Scientist: The target is a bacterial Acb2/Tad1 hairpin domain-containing protein: MQVLVPGHRYVAHNFEDKNGHGQTIQFIHKEPKGNPTQLETVSDGTTNEELLSILIDRMAFLQNAFPCRENAIVITKLEESLMWLNKRTADRLKRNVEGKQIA

The starting binder is a nanobody: EVQLVESGGGLVQPGRSLTLSCAASGFIIKFFVIGWYRQAPGKQRELVAAIVFGERIYADSVKGRFTISRDNAKNSIYLQMNSLRPEDTALYYCARVYLSEDYDDDVVWGQGTQVTVSS

The two are predicted to dock like this:
Amino acid sequence: MQVLVPGHRYVAHNFEDKNGHGQTIQFIHKEPKGNPTQLETVSDGTTNEELLSILIDRMAFLQNAFPCRENAIVITKLEESLMWLNKRTADRLKRNVEGKQIA
Amino acid sequence: EVQLVESGGGLVQPGRSLTLSCAASGFIIKFFVIGWYRQAPGKQRELVAAIVFGERIYADSVKGRFTISRDNAKNSIYLQMNSLRPEDTALYYCARVYLSEDYDDDVVWGQGTQVTVSS
Repeated sequence: MQVLVPGHRYVAHNFEDKNGHGQTIQFIHKEPKGNPTQLETVSDGTTNEELLSILIDRMAFLQNAFPCRENAIVITKLEESLMWLNKRTADRLKRNVEGKQIA
Repeated sequence: EVQLVESGGGLVQPGRSLTLSCAASGFIIKFFVIGWYRQAPGKQRELVAAIVFGERIYADSVKGRFTISRDNAKNSIYLQMNSLRPEDTALYYCARVYLSEDYDDDVVWGQGTQVTVSS
């Protein structure tokens, strides 16, 4: 893989066409501007959660076509990773129910 | 296109039950935090219930009366509302919720379905 913008824009190389354009992956990129509590979108893009969802769906396709133990374990580990990312949202919602509401 | 469509609202008598449905399109519902919010006239919108994987979250005012559930095959969530009270009268919204420190917060709202509880 190639890093175009650290943490935000990458190129995933093609499997066969090594000299091709590759697959550009842009993540959502926000930065503070003017107001320190307000974010501005530098570049729209995808998220870790969206990419994990894509990999889980692709691995499920491969597992259905060619079942094996290693692929089943990979799917489980990807699902566990996504669960940990969503736990942050779940924990904030629990705090919001206890004393705060989404504005 | 990411969309959430609520249905199942209506006029019901106190003590009765109602089931709300939310059909999601443009994303796979099981991978996200999805919830129900409500807004009574003159009040702020408040969380009612949310679901992610096997975890369910409820507001104290609805615990024991309301149950959130998910059907992954239909890409839908439901709110079973039992023992309805006049104070449950509100416009009910389905929402996909992202509240984290990596990006900004993001909430995708449905259009809402009205629930009215009165004799």

Where do they meet?

Colleague: Mostly along the target's helices. CDR1 and CDR2 lie against its stretch from Leu82 to Lys94, while CDR3 reaches its Ile28, Leu39 and basic Lys30, Arg88 and Arg92. Numbering is sequential along each chain, with no antibody scheme. All structures and outcomes here are computed predictions, not assay results.

Scientist: Call the best design so far the parent. If it carries V52I, does binding get stronger?

Colleague: No, predicted binding stays about the same. This CDR2 position still touches target Asn86, and the extra methyl group reaches Ala90 without evident benefit. The parent keeps valine.

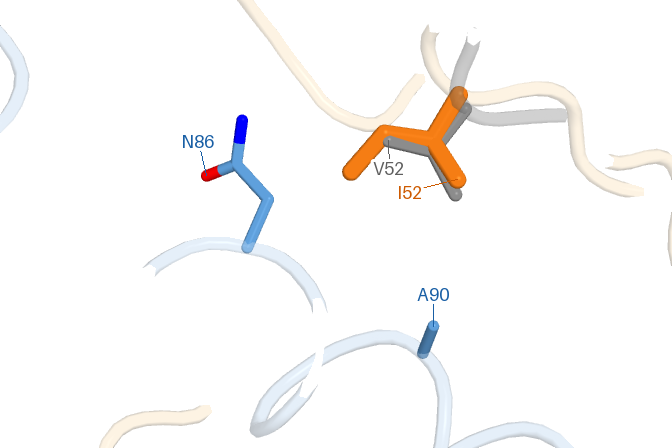
V52I beside target Asn86 and Ala90, with the old side chain gray, the new one orange and target residues blue. Throughout, dashed lines are the polar contacts of just the one model drawn; the text counts only contacts that most of the models share.

Scientist: True or false: with I57L, the binder no longer binds as well as the parent.

Colleague: True, it is predicted to bind less well, so isoleucine stays. In CDR2, Ile57 rests on target Ala90 and Lys94, whereas leucine trades Ala90 for Leu93. The two are equal in size, which suggests that branching matters here.

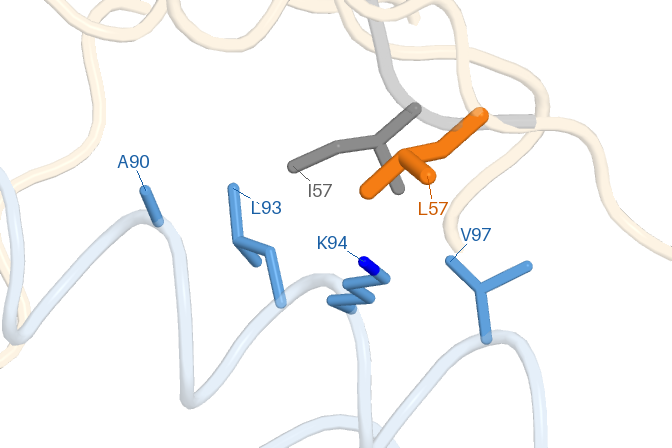
I57L with target Ala90, Leu93, Lys94 and Val97.

Scientist: Would S100I with Y103Q raise or lower binding?

Colleague: Lower it, the prediction says, and the parent stands. In CDR3, position 100 exchanges a backbone hydrogen bond to target Arg92 for contact with Ile28 and Lys30. Position 103 leaves target Ile28, Thr47 and Asn48 for Thr37 and Leu39. The binder shifts, and its Leu99 loses a hydrogen bond to target Thr89, possibly adding to the cost.

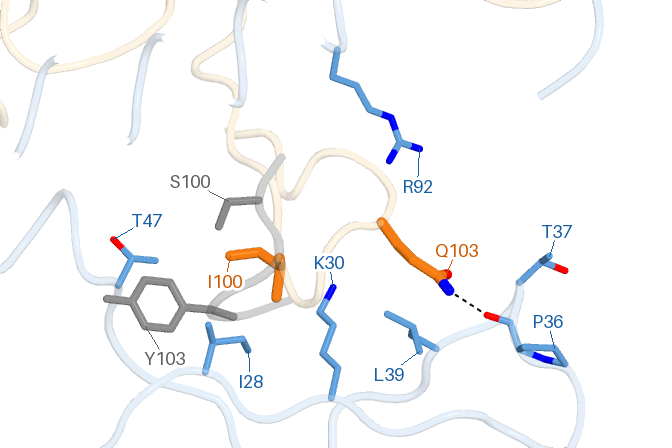
S100I and Y103Q near target Ile28, Lys30, Leu39 and Arg92, with the old binder overlaid on the new pose.

Scientist: Does Y98M improve affinity?

Colleague: No, predicted affinity is steady. Methionine keeps this CDR3 position against target Glu49 but gives up tyrosine's hydrogen bonds to Glu49 and Arg88, so those seem dispensable. Tyrosine is retained.

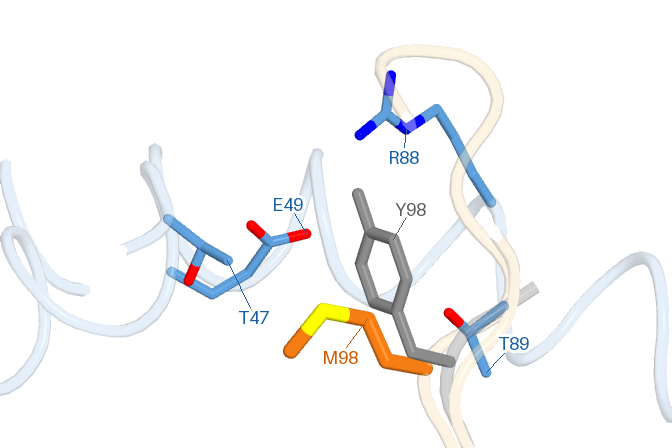
Y98M among target Thr47, Glu49, Arg88 and Thr89.

Scientist: Does combining V97I, S100I, Y103Q and D104I reduce binding?

Colleague: No, it increases predicted binding, and this becomes the parent. As the binder repositions, residue 104 abandons a salt bridge with target Lys30 to lie against Arg92 and Leu93. Binder Ile97 also settles on that leucine, which valine only grazed. Binder Ile100 meets target Ile28 and Lys30, binder Gln103 meets target Leu39, and binder Arg96 pairs with target Glu50. Two of these substitutions lose as a pair, so the added hydrophobic cover on Leu93 may make the difference, though no single substitution can be credited.

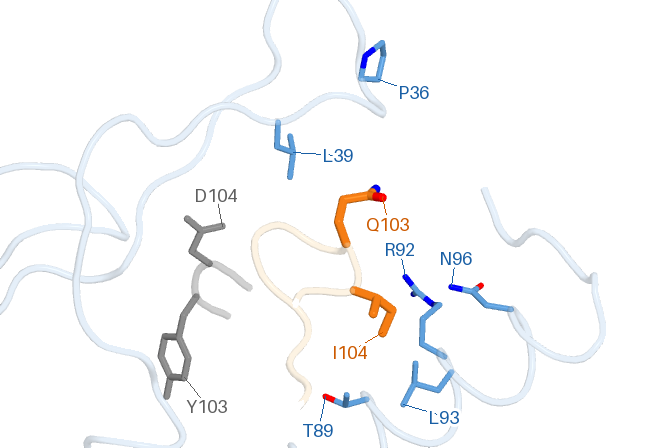
D104I and Y103Q near target Leu39, Arg92 and Leu93, with the old binder overlaid on the new pose.

Scientist: If the binder now carries D105F, does binding strengthen?

Colleague: No, it is predicted to weaken instead, so aspartate stays. In this parent, CDR3's Asp105 forms a salt bridge with target Lys30. Phenylalanine goes to target Arg92, Leu93 and Asn96, which apparently does not repay the lost charge pair.

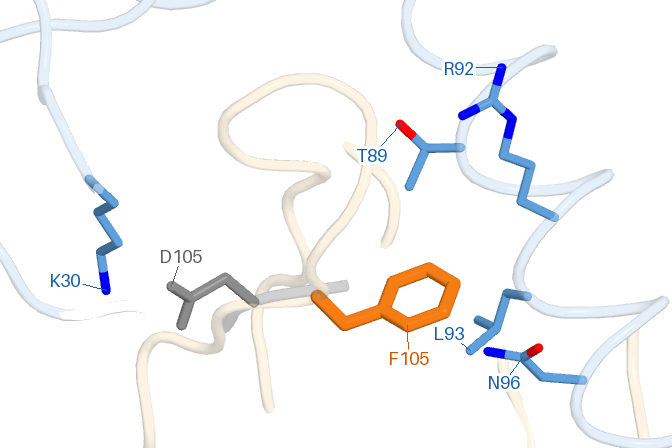
D105F with target Lys30, Arg92, Leu93 and Asn96.

Scientist: True or false: K30R with F31H binds less well than the parent.

Colleague: False, predicted binding is better, and both CDR1 substitutions carry forward. Binder His31 preserves the contacts with target Leu82 and Asn86, adds packing against Ser53 and Ile56, and hydrogen-bonds to Ser53. A polar ring plausibly suits this partly polar patch. Binder Arg30 just brushes target Glu79, where lysine had no lasting partner, but the step does not separate their contributions.

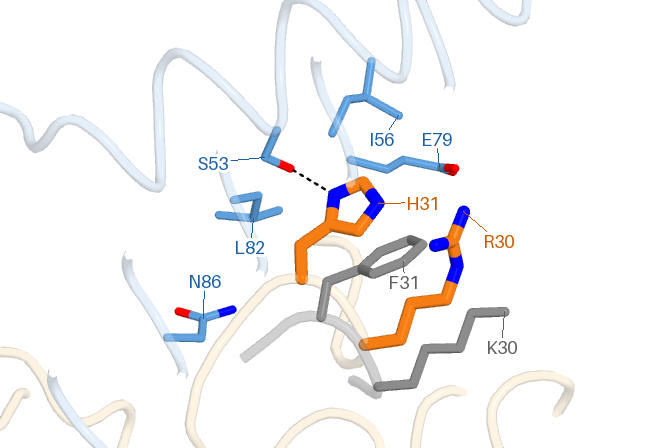
F31H and K30R with target Ser53, Ile56, Glu79, Leu82 and Asn86.

Scientist: Should F53I with R96Y raise or lower binding?

Colleague: Neither, binding is expected to be unchanged, and the parent stands. Binder position 53 lets go of target Met83, and position 96 loses its salt bridge to target Glu50. Neither contact looks essential, although new ones elsewhere may compensate.

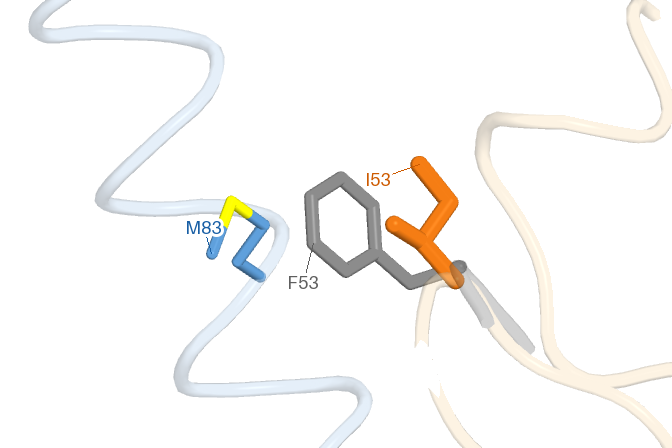
F53I beside target Met83.

Scientist: Is affinity improved by L99D?

Colleague: No, computed affinity is level, so leucine stays. It lies against target Arg88, Thr89 and Arg92, while aspartate forms salt bridges with both arginines and adds backbone hydrogen bonds. The cost of stripping water from a charge may cancel those gains.

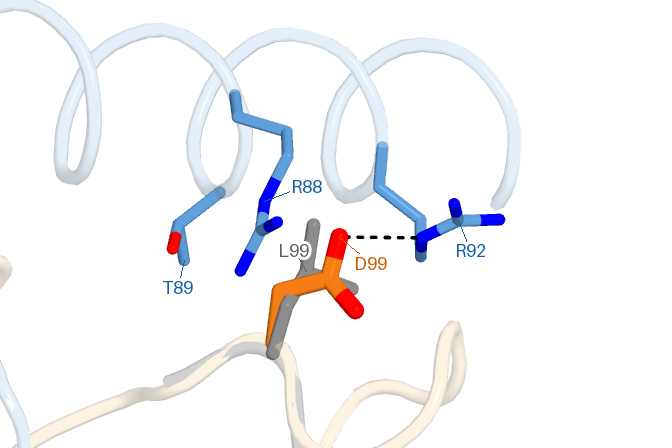
L99D with target Arg88, Thr89 and Arg92.

Scientist: Does E101L with D102G reduce binding?

Colleague: No, predicted binding holds, and the parent is unchanged. Binder position 101 loses a hydrogen bond to target His8 but still leans on Lys30 and Leu39. Glycine at 102 loses the salt bridge to target Arg92 yet keeps the backbone hydrogen bond, which needs no side chain.

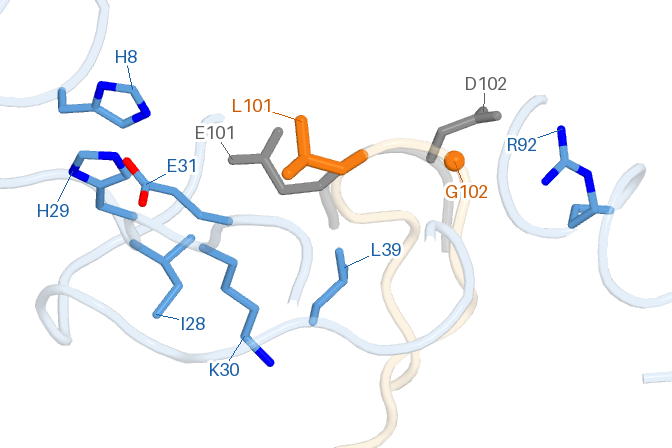
E101L and D102G near target His8, Lys30, Leu39 and Arg92.

Scientist: With I57W and I100L, would binding get stronger?

Colleague: No, it is predicted to weaken greatly, and both are dropped. Tryptophan at 57 keeps only target Lys94, losing Ala90 and Leu93, perhaps because it is too bulky to sit against the helix. Leucine at 100 keeps target Ile28 but loses Lys30. Either substitution could be responsible.

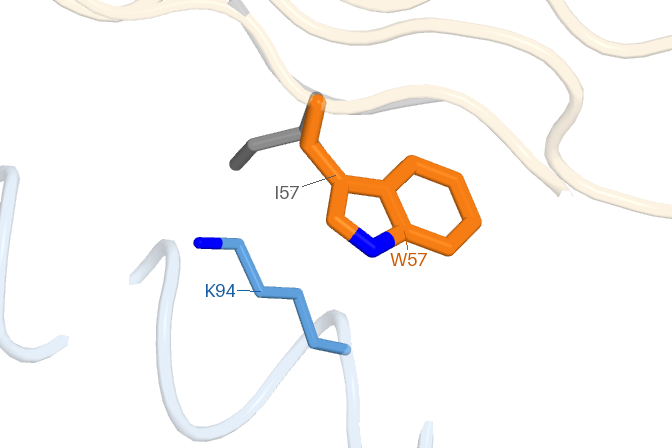
I57W beside target Lys94, with the old binder overlaid on the new pose.

Scientist: True or false: I57L with D102Y falls short of the parent.

Colleague: True, modelled binding is weaker, and neither is kept. Leucine again loses target Ala90, while tyrosine keeps the backbone bond to target Arg92 without the salt bridge. Since losing that bridge is tolerated in the glycine step, leucine is the likelier cause.

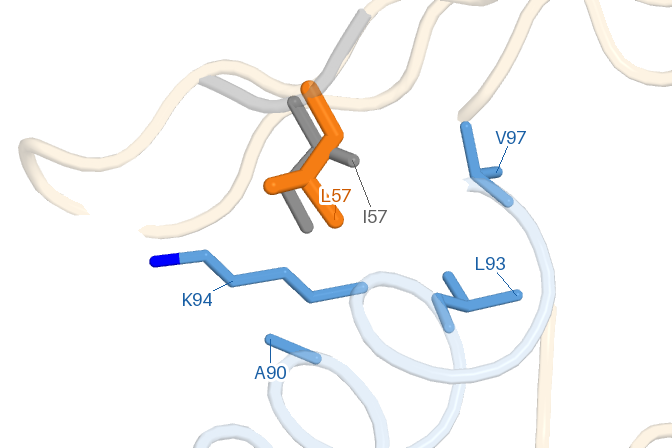
I57L against target Ala90, Leu93, Lys94 and Val97.

Scientist: Would F53N with E101L move binding up or down?

Colleague: Neither, by prediction, so the parent remains. Asparagine stays against target Met83, as phenylalanine does, and hydrogen-bonds to its backbone. Leucine again gives up target His8 while holding Lys30 and Leu39. Both binder positions seem to allow some latitude.

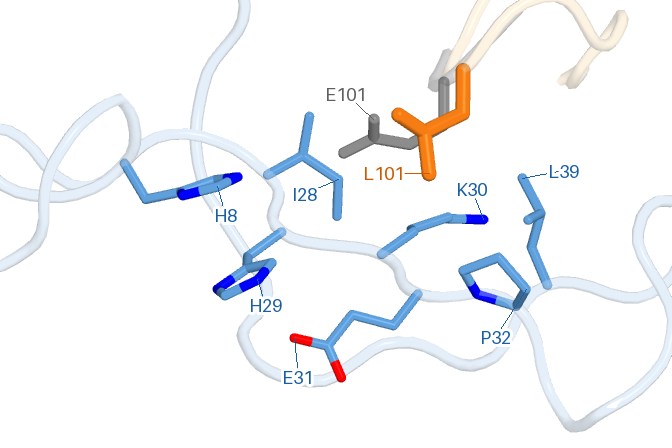
E101L near target His8, Ile28, Lys30 and Leu39.

Scientist: Do F32S and Y58L improve affinity?

Colleague: No, predicted affinity drops, and both are discarded. CDR1's Phe32 spreads across target Glu49, Glu50 and Ser53, whereas serine only skims Asn86. Binder position 58 hardly reaches target Val97 either way, so the missing ring at 32 is the more plausible cause.

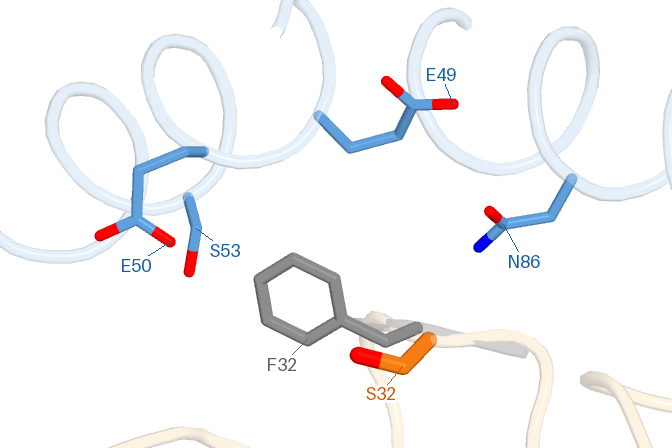
F32S with target Glu49, Glu50, Ser53 and Asn86.

Scientist: Does Y98R with Q103Y reduce binding?

Colleague: Yes, the predicted loss is large, and the parent stands. Binder Tyr98 rests on target Thr47 and Glu49, but arginine makes only glancing contacts, and binder Phe32 comes off its patch too. Position 103 touches target Leu39 either way. Given that methionine is tolerated, position 98 may need an uncharged side chain that packs well.

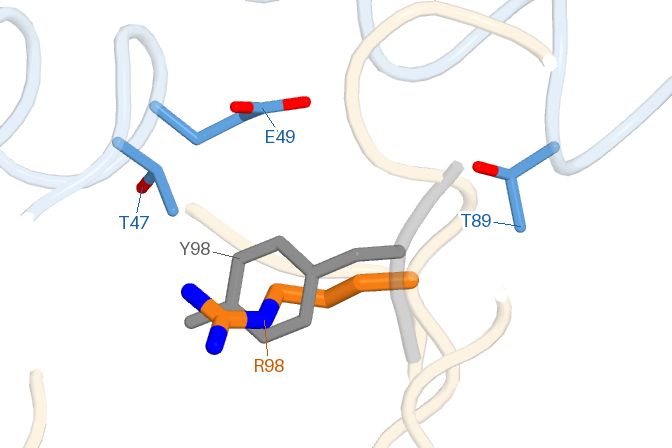
Y98R near target Thr47, Glu49 and Thr89.

Scientist: If the current parent carries D105F, does binding get stronger?

Colleague: Yes, it is predicted to strengthen, and this becomes the parent. The salt bridge to target Lys30 goes again, but now the ring lies against Lys30 and Leu39, whose hydrocarbon portions can suit an aromatic group. The parent on which D105F loses differs only at binder positions 30 and 31, so CDR1 apparently influences where this CDR3 ring lands.

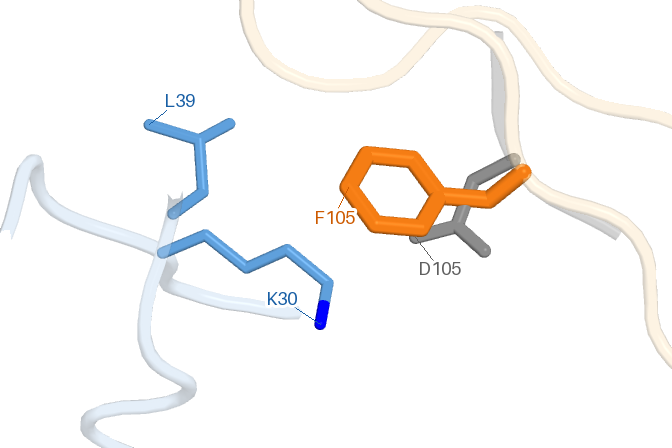
D105F beside target Lys30 and Leu39.

Scientist: True or false: with I57L and Y58S, the binder no longer matches the parent.

Colleague: True, it is predicted to bind far less well, and neither is adopted. Leucine this time keeps target Ala90, Leu93 and Lys94, and serine loses only a faint touch on target Val97. The contacts do not explain so large a drop.

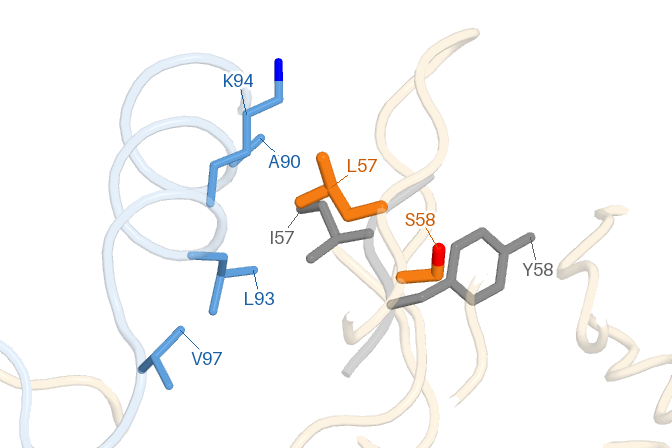
I57L and Y58S with target Ala90, Leu93, Lys94 and Val97.

Scientist: Is E101R expected to raise or lower binding?

Colleague: It is expected to lower it, so glutamate stays. Arginine leaves target Lys30 and Leu39 to hydrogen-bond with the backbone of Pro36, and binder Asp102 loses its salt bridge. With leucine tolerated at 101, the trouble is probably arginine's length or its positive charge near that lysine.

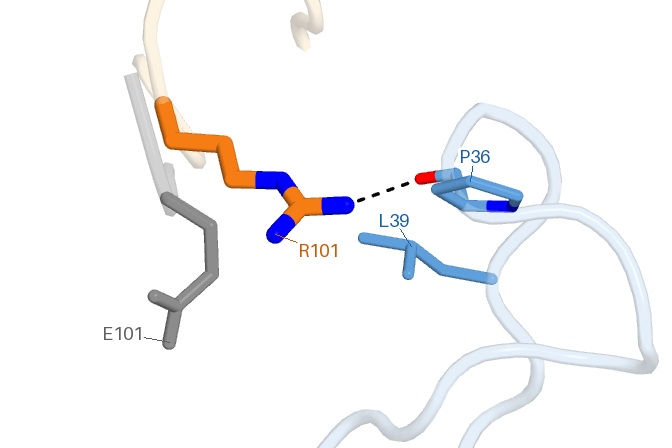
E101R near target Pro36 and Leu39, with the old binder overlaid on the new pose.

Scientist: Does R30H with L99E improve affinity?

Colleague: No, computed affinity falls, and both are dropped. In this parent, binder Arg30 forms a salt bridge with target Glu79, which histidine loses. Glutamate at 99 keeps leucine's contacts and pairs with target Arg88 and Arg92. Aspartate there makes little difference, which points tentatively to position 30.

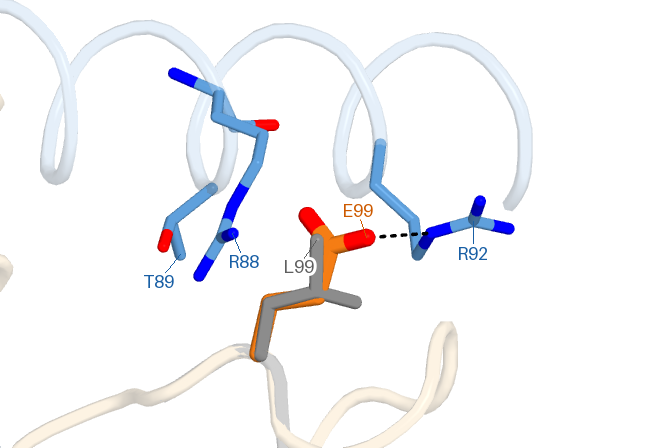
L99E with target Arg88, Thr89 and Arg92.

Scientist: Which design is best overall?

Colleague: The one carrying K30R, F31H, V97I, S100I, Y103Q, D104I and D105F. It is predicted to bind far better than the start, with moderate confidence in the modelled interface. Its sequence is: EVQLVESGGGLVQPGRSLTLSCAASGFIIRHFVIGWYRQAPGKQRELVAAIVFGERIYADSVKGRFTISRDNAKNSIYLQMNSLRPEDTALYYCARIYLIEDQIFDVVWGQGTQVTVSS

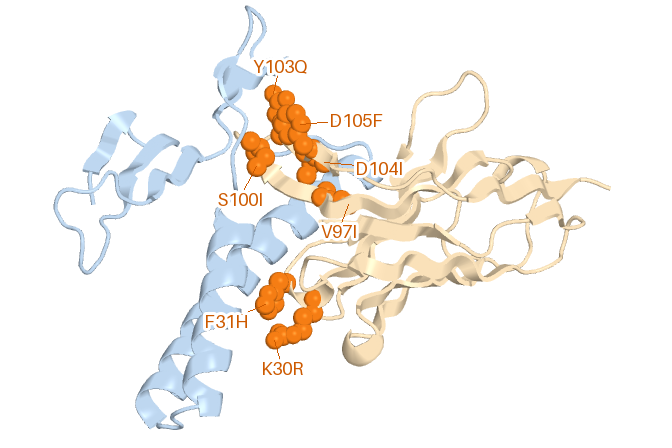
The whole final complex, with the target pale blue, the binder pale orange and side chains that differ from the start as orange spheres.

Scientist: So what does this target want from a binder?

Colleague: The predictions favor hydrophobic CDR3 side chains on two patches: binder Ile97 and Ile104 around target Leu93, and binder Ile100 and Phe105 across target Ile28, Lys30 and Leu39. Context matters, since the isoleucines arrive as a group and Phe105 helps only once CDR1 has changed.

In CDR1, they favor arginine at 30 near target Glu79, histidine at 31 against target Ser53, and a ring at 32 over target Glu49 and Glu50. They also favor isoleucine at binder position 57 and a sizeable uncharged residue at 98, while 52 and 53 are more forgiving.

They argue against arginine at binder position 101 and leucine at 57 and, from paired substitutions only, against tryptophan at 57, arginine at 98, shrinking Phe32 or replacing Tyr58. Extra salt bridges from position 99 to the target's arginines bring no predicted gain, so close packing looks a better guide here than charge pairing alone.